Designing a nanobody against a Myxococcota serine protease

The target is a serine protease from Myxococcota, possibly just one domain of it: MYDPVCGCDGQTYSNACVAASHGVSVASEGACVPVAQEGESCGGFVAGPPPVCAEGLYCSYAIDDVCGFADAPGTCLQKPEFCTKEYSPVCGCDGYTYGNACEAAAGGTSVLHKGKCRPN

The starting nanobody, numbered sequentially rather than by an antibody scheme: QVKLQESGGGLVQPGGSLRLSCASSVPASDLVAMGWYRQAPGKQRELVAGIAFTGKTKYADSVKGRFTISRDDAKNTVFLQMNSLTTEDTAVYYCNAYRFEGGQIYKYWGQGTQVTVSS

Folding the sequences together gives this model.
């Protein structure tokens, strides 16, 4: 049965029994998730879990990549510390409306489209 | 929960055409994007084509010029027109969709439809 675990050696094993057969303790359930640094790719389609961005960064998708649909990867960028108060609303990839694109980035999300999110 | 149902797969000779359909249980207006992936035996699932709610399309290089993705929002259906098929197009074709739910985007997958290109 495929029930992957992340070993303490940083390797993904197909299950806890396989990790034990290599003499490795289980660090966490599920495959190891790679951590991406600033400027590195996040998301996308890879063999294992897609990379997530390191603390303080967020996965930024270009608007033409529509929040990573069709396995487009994003790029890990720093969240801005300051934003102007300009009101130019955007819909974030997390489904929330932000007052402008900078505020979406500060909230850890890239832009799905200009304007407020559609009501669902 | 989004349910996706593929149809239109089958056996076809090289050079032939097929049209796949994928019906969504929810209105297309609730979906961020829909698309098609395929998986041949012993290979990883790969993108074939996608269409976003904006009308933006994306295609894998291997199918550009031969495949066309389109959607009919009134029928909540996405189509894949596959022309000039070769044996390398043989695979199970999966529909997928992306939806906003509770502040997050979720991916949904259909069960797949077999396409076999063989003399």
């Amino acid at each position: 049965m495929y029930d992957p675990v992340c070993g303490c050696d940083g390797q993904t094993y197909s299950n806890a029994c396989v990790a034990a057969s290599h003499g490795v303790s289980v660090a966490s359930e599920g495959a190891c998730v790679p951590v991406a640094q600033e400027g590195e790719s996040c998301g996308g389609f890879v063999a294992g879990p897609p990379p997530v961005c390191a603390e303080g960064l967020y996965c930024s998708y270009a608007i033409d990549d529509v929040c990573g649909f069709a396995d487009a990867p994003g790029t890990c960028l720093q969240k801005p510390e300051f934003c102007t108060k300009e009101y130019s609303p955007v819909c974030g990839c997390d489904g929330y409306t932000y007052g402008n694109a900078c505020e979406a980035a500060a909230g850890g999300t890239s832009v799905l489209h200009k304007g407020k999110c559609r009501p669902n | 929960q989004v349910k996706l149902q593929e149809s239109g797969g089958g056996l076809v000779q090289p050079g032939g055409s097929l049209r796949l359909s994928c019906a969504s249980s929810v209105p297309a207006s609730d979906l961020v994007a829909m698309g098609w992936y395929r998986q041949a035996p012993g290979k990883q699932r790969e993108l074939v084509a996608g269409i976003a709610f904006t009308g933006k399309t994306k295609y894998a290089d291997s199918v550009k010029g031969r495949f066309t993705i389109s959607r009919d929002d009134a029928k909540n259906t996405v189509f894949l027109q596959m022309n000039s098929l070769t044996t390398e197009d043989t695979a199970v074709y999966y529909c997928n969709a992306y939806r906003f739910e509770g502040g997050q985007i979720y991916k949904y997958w259909g069960q797949g439809t077999q396409v076999t290109v063989s003399s």

Every structure and every shift in binding described here is a prediction, not a measurement.

How does Y98K, in the binder's CDR3, compare with the starting design? It is predicted to bind about as well, so the starting design remains the current lead. Tyr98 rests against target Phe69 and hydrogen-bonds to the backbone of target Ala70. Lysine keeps the Phe69 contact and bonds to that residue's backbone instead, which looks like an even trade. Elsewhere, binder Lys56 gains a hydrogen bond to the backbone of target Asp64, while binder Lys58 loses its salt bridge to target Asp65.

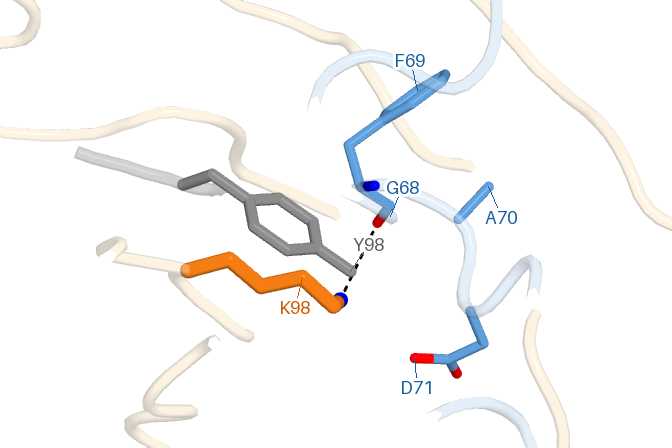
Y98K beside target Gly68, Phe69, Ala70 and Asp71, with the old side chain gray, the new one orange and target residues blue. Only one of the repeated predictions is pictured each time, with dashes for its possible hydrogen bonds; the description keeps to bonds found in a majority of the models.

Is it true that G102F would leave binding unaffected? Yes, predicted binding is essentially the same, and the change is not kept. Neither glycine nor phenylalanine at this CDR3 position stays in contact with the target, so the added ring buries no target surface.

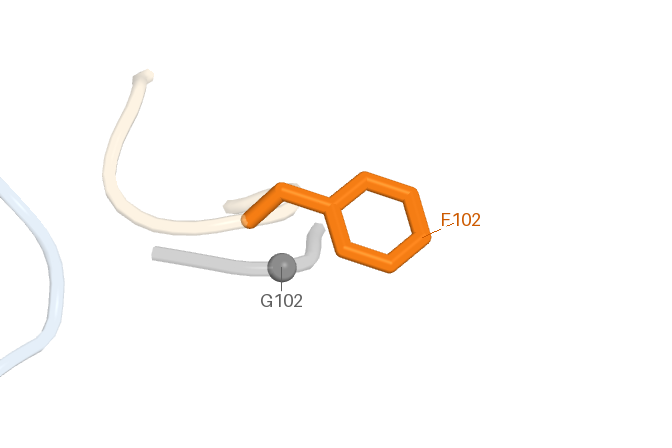
G102F, with no target residue near enough to be drawn.

Do A52L and I105V together enhance binding? No, they are predicted to reduce it, and both are dropped. Ala52 in CDR2 sits against target Val66 and Phe69, and Ile105 in CDR3 touches target Cys67. The variant cannot be placed reliably on the target, so its contacts offer no explanation, and this step does not separate the two changes.

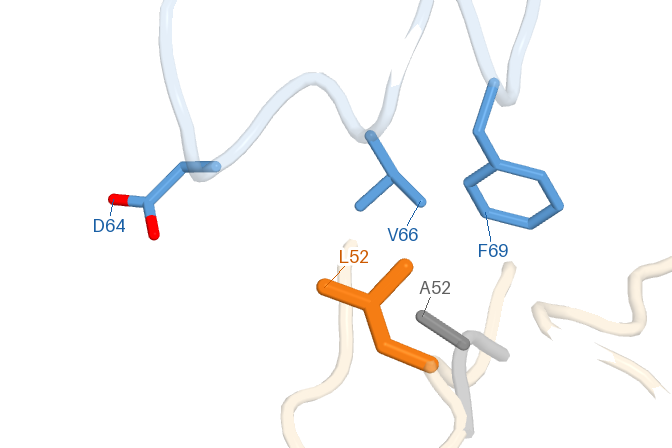
A52L with target Asp64, Val66 and Phe69.

Does pairing Y98K with K107Y improve the fit at the interface? Yes, predicted binding improves greatly, and this becomes the current lead. The salt bridge to target Asp71 passes within CDR3 from Lys107 to Lys98, which also lies against target Phe69 and bonds to its backbone. The new Tyr107 hydrogen-bonds to target Asp71 and the Gly44 backbone, and leans on target Pro50.

The binder also shifts. Its Val32 reaches target Cys67 and Phe69, and its Tyr37 reaches target Phe45, while its CDR2 gives up contacts from Ala52 to target Val66 and from Phe53 to target Leu112 and His113. Since Y98K alone is neutral, the gain comes from K107Y or from the combination. Plausibly, lysine at 98 takes over the charge pairing and frees position 107 to supply a ring.

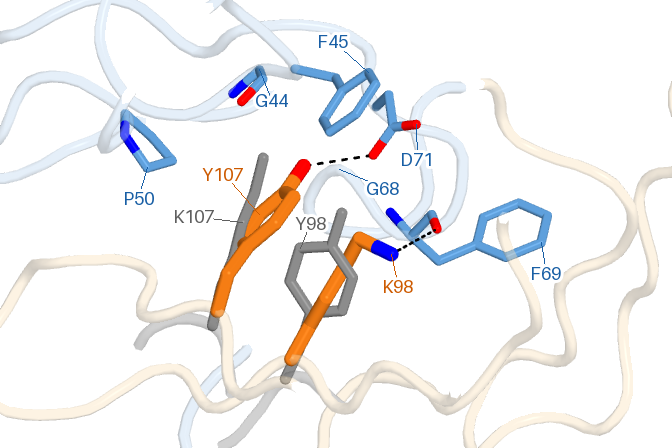
Y98K and K107Y, with the old binder laid onto the new pose, among target Gly44, Phe45, Pro50, Phe69 and Asp71.

Is the combined effect of S29D and G103E enhancing, neutral or detrimental? It is predicted to be strongly detrimental, so neither is kept. In CDR1, Ser29 hydrogen-bonds to target Asn120, whereas aspartate only grazes target Arg118. In CDR3, Gly103 pairs backbone to backbone with target Cys59. Glutamate replaces that bond with a salt bridge to target Lys79 and contact with target Gly108, and binder Lys98 loses its bridge to target Asp71. The new charge pair apparently fails to repay these losses, though either change could be responsible.

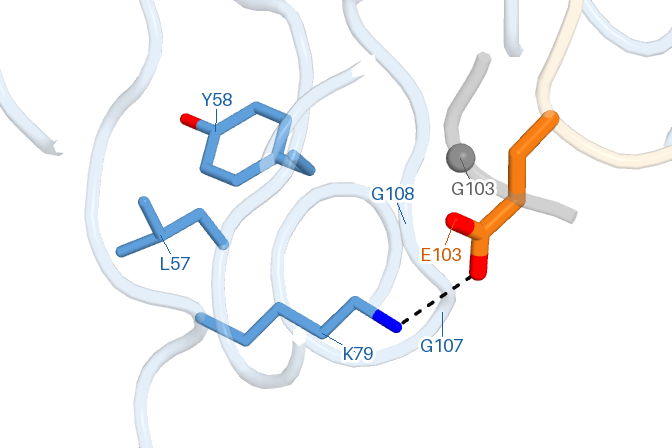
G103E with target Leu57, Tyr58, Lys79, Gly107 and Gly108.

How does K58N fare against the current lead? It is expected to bind far less well, and Lys58 stays. Both side chains at this CDR2 position touch target Phe69 and Ala70, so the contacts do not explain the drop. Lysine's longer chain or its charge may matter.

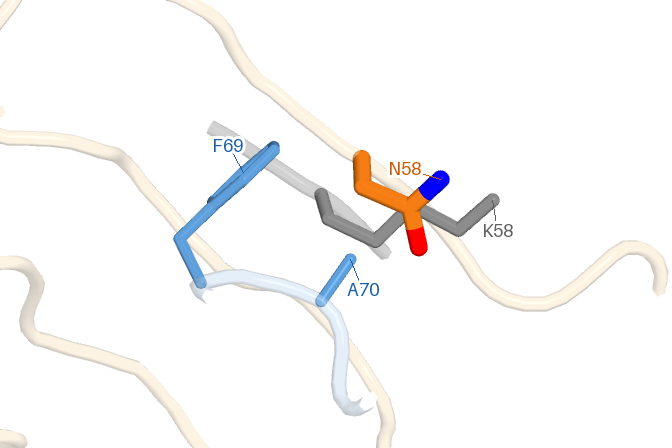
K58N next to target Phe69 and Ala70.

Would A52L on its own leave binding unaffected? No, binding is expected to drop sharply, and alanine is retained. Ala52 now touches only target Phe69. Leucine adds target Val66, and binder Phe53 picks up target Gly95 and Leu112. However, binder Val32 loses target Cys67 and Phe69, and binder Thr54 loses target Leu112. The larger side chain seems to displace its neighbours, even though its hydrophobic character suits the patch.

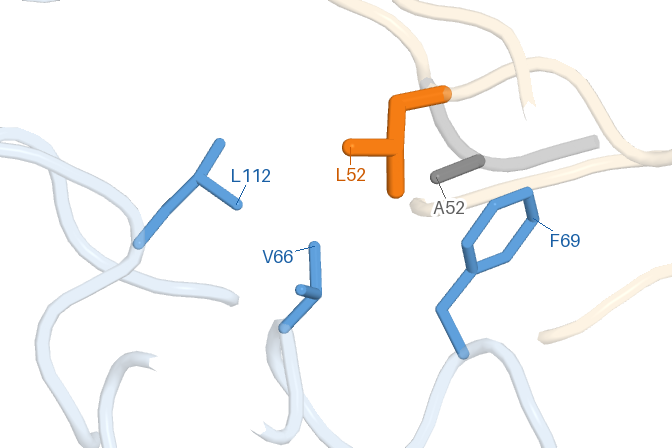
A52L with target Val66, Phe69 and Leu112.

Does Q104N enhance binding? Yes, it is predicted to, and it joins Y98K and K107Y in the current lead. Gln104 in CDR3 touches target Val52 and Cys53 and hydrogen-bonds to the Cys53 backbone. Asparagine, one carbon shorter, keeps that bond and the Val52 contact, and binder Tyr106 now meets target Val52 as well. The shorter amide may let this part of the loop settle closer.

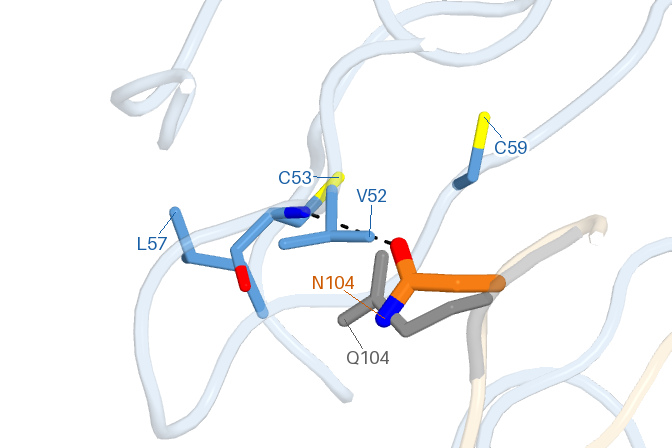
Q104N among target Val52, Cys53, Leu57 and Cys59.

Do V32M and A52Y improve complementarity? No, modelled binding worsens greatly, and both are discarded. Val32 in CDR1 and Ala52 in CDR2 both touch target Phe69, with Val32 also against target Cys67. Enlarging both leaves no trustworthy model of the complex. Crowding around Phe69 would fit the A52L result, but neither change is tested alone.

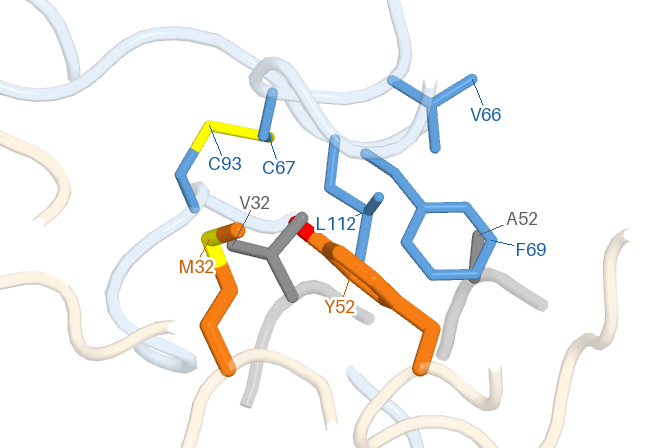
A52Y and V32M with target Val66, Cys67, Phe69, Cys93 and Leu112.

Should K98W be classed as enhancing, neutral or detrimental? Its computed effect is severely detrimental, so lysine remains. Lys98 offers a hydrocarbon stem to target Phe69 and a charged tip to that residue's backbone and to target Asp71. The tryptophan variant's placement is too uncertain to show new contacts. Tryptophan cannot form the salt bridge, however, and may be too bulky for a site that accepts tyrosine in the starting design.

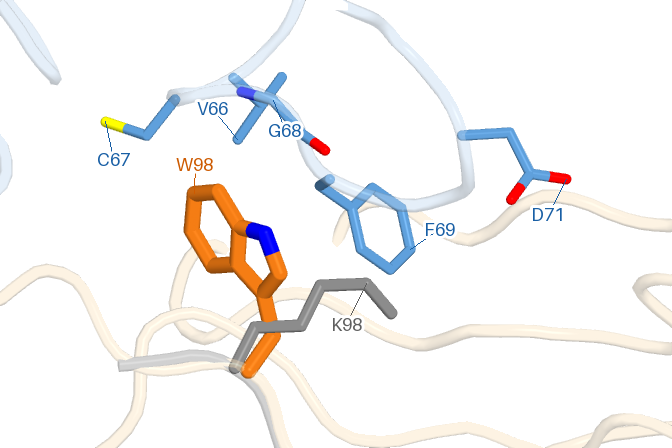
K98W with target Val66, Cys67, Gly68, Phe69 and Asp71.

How does a variant with G50S and G103Y compare with the current lead? It is predicted to underperform, and is set aside. In CDR2, Gly50 only brushes target Phe69, while serine sits against it and bonds to its backbone. Tyr103, though, loses glycine's backbone bond to target Cys59 and hardly reaches target Gly107 and Gly108. Binder Asn104 also loses its bond to target Cys53. Both replacements of Gly103 come with a broken Cys59 bond, suggesting that the loop needs glycine's flexibility, although each is accompanied by a second change.

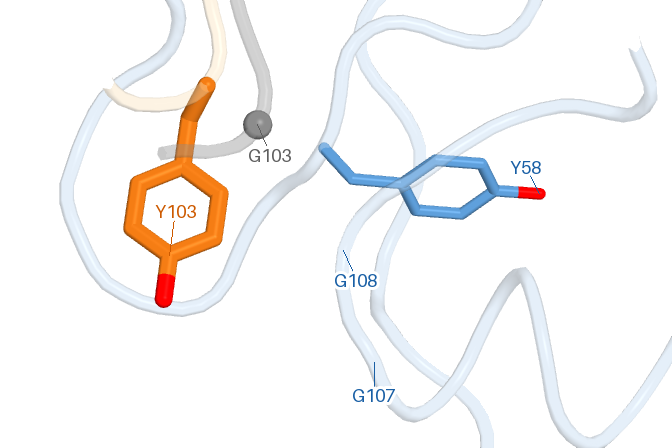
G103Y near target Tyr58, Gly107 and Gly108.

Is binding unaffected by K56L together with T57L? Yes, the prediction hardly moves, and the current lead stands. In CDR2, Leu56 lies against target Phe69 as lysine does, and position 57 only skims that residue with either side chain. In this pose, position 56 seems to need a hydrocarbon surface more than a charge.

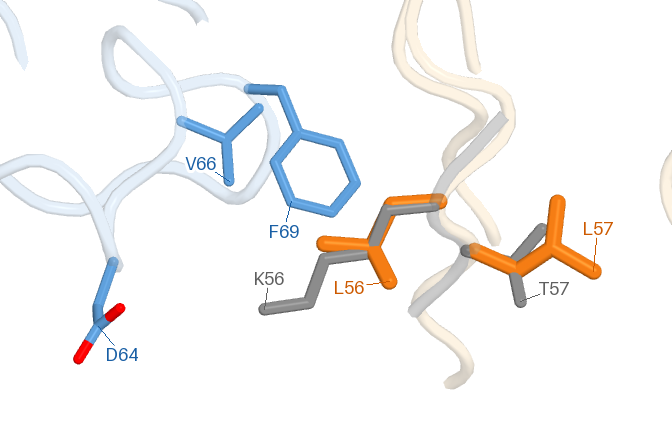
K56L and T57L with target Asp64, Val66 and Phe69.

Does combining N104Y with Y107N enhance binding? No, it greatly reduces predicted binding, and neither is carried forward. Tyr104 keeps the contact with target Val52 and the bond to target Cys53, and adds target Cys59. Asn107 makes no lasting contact, whereas Tyr107 in the current lead covers target Phe45 and Pro50 and bonds to target Asp71. Binder Lys98 also loses its bond to the target Phe69 backbone. Removing Tyr107 is the likelier cause, but this step does not isolate it.

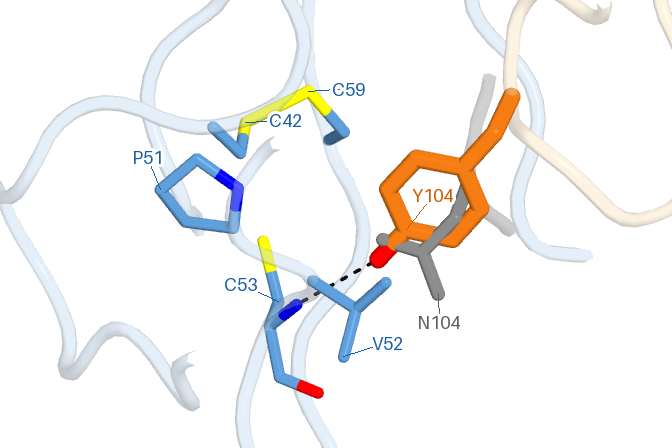
N104Y among target Cys42, Pro51, Val52, Cys53 and Cys59.

Do V32L and K56L make the surfaces fit better? No, computed binding is about unchanged, and the pair is not adopted. Leu32 touches target Cys67 and Phe69 just as valine does. Leu56 keeps target Phe69 and adds Val66, and binder Phe53 gains target Leu112. Both positions appear to tolerate leucine, but the extra contacts bring no evident benefit.

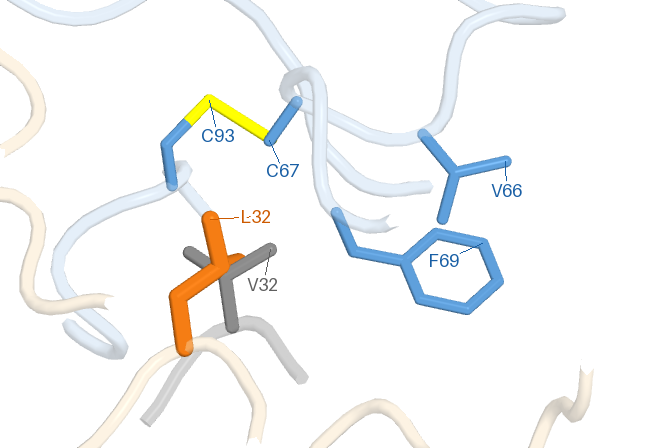
V32L with target Val66, Cys67, Phe69 and Cys93.

Is N104V enhancing, neutral or detrimental for affinity? It is predicted to be highly detrimental, and asparagine stays. Valine touches a broader patch, target Cys42, Gly43, Pro50, Val52 and Cys59, but the hydrogen bond to target Cys53 is gone. Elsewhere in CDR3, Ile105 gains target Tyr61 and Cys67, while Phe100 loses target Tyr61 and Lys98 loses its bridge to target Asp71. The polar bond may hold the loop in position in a way that added hydrophobic contact cannot.

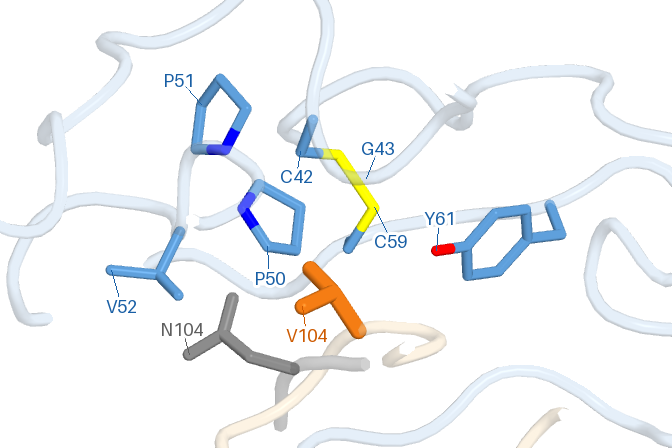
N104V among target Cys42, Gly43, Pro50, Val52, Cys59 and Tyr61.

How does Y106V measure up to the current lead? Its predicted binding is weaker, and it is not kept. Tyr106 in CDR3 rests on target Val52, which valine seems too short to reach. Binder Ile105 again gains target Tyr61 and Cys67, but binder Gly103 loses its backbone bond to target Cys59 and binder Val32 leaves target Phe69. The tyrosine may therefore help seat the whole loop.

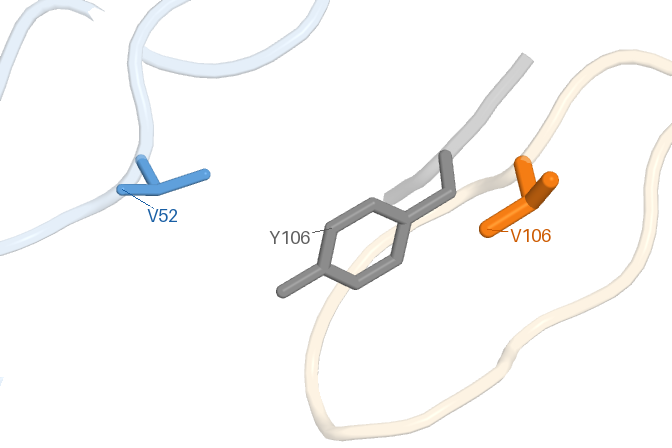
Y106V beside target Val52.

Which design comes out best overall? It is the one carrying Y98K, Q104N and K107Y, which is predicted to bind far better than the start and has a confidently modelled interface.

Its sequence is: QVKLQESGGGLVQPGGSLRLSCASSVPASDLVAMGWYRQAPGKQRELVAGIAFTGKTKYADSVKGRFTISRDDAKNTVFLQMNSLTTEDTAVYYCNAKRFEGGNIYYYWGQGTQVTVSS

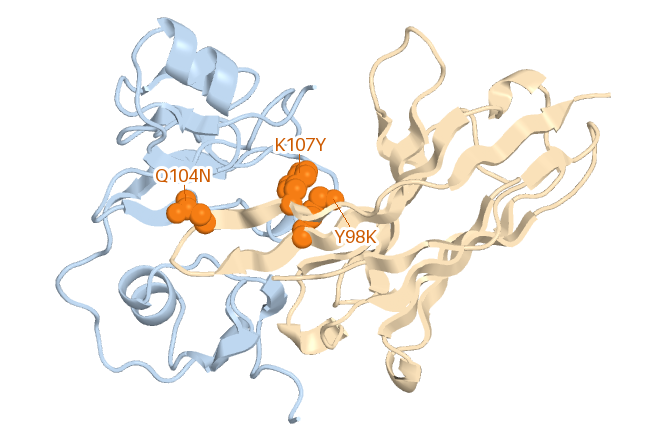
The final complex, with the target pale blue, the binder pale orange and the side chains changed by Y98K, Q104N and K107Y as orange spheres.

What does this target want from a binder? The predictions favor an interface built around target Phe69 and Asp71. A lysine at binder position 98 engages both, and works well alongside a tyrosine at 107 that bonds to Asp71 and covers target Phe45 and Pro50. The binder's framework contributes too, with Tyr37 bonding to Asp71 and joining Arg45 and Trp109 against Phe45. Around target Phe69, the favored binder residues are a small alanine at 52, valine or leucine at 32 and lysine at 58, while 56 accepts lysine or leucine.

Along the rest of CDR3, the predictions favor glycine at 103 for backbone pairing with target Cys59, a short amide at 104 for the target Cys53 backbone, and tyrosine at 106 to reach target Val52. Binder Phe100, never varied, lies against target Tyr61, Cys93, Asp94 and Thr109. The predictions argue against bulk at 52, asparagine at 58, tryptophan at 98 and valine at 104 or 106, and less directly against replacing Gly103 or Tyr107. They do not reward new contacts bought at the cost of the loop's backbone hydrogen bonds or its salt bridge to target Asp71.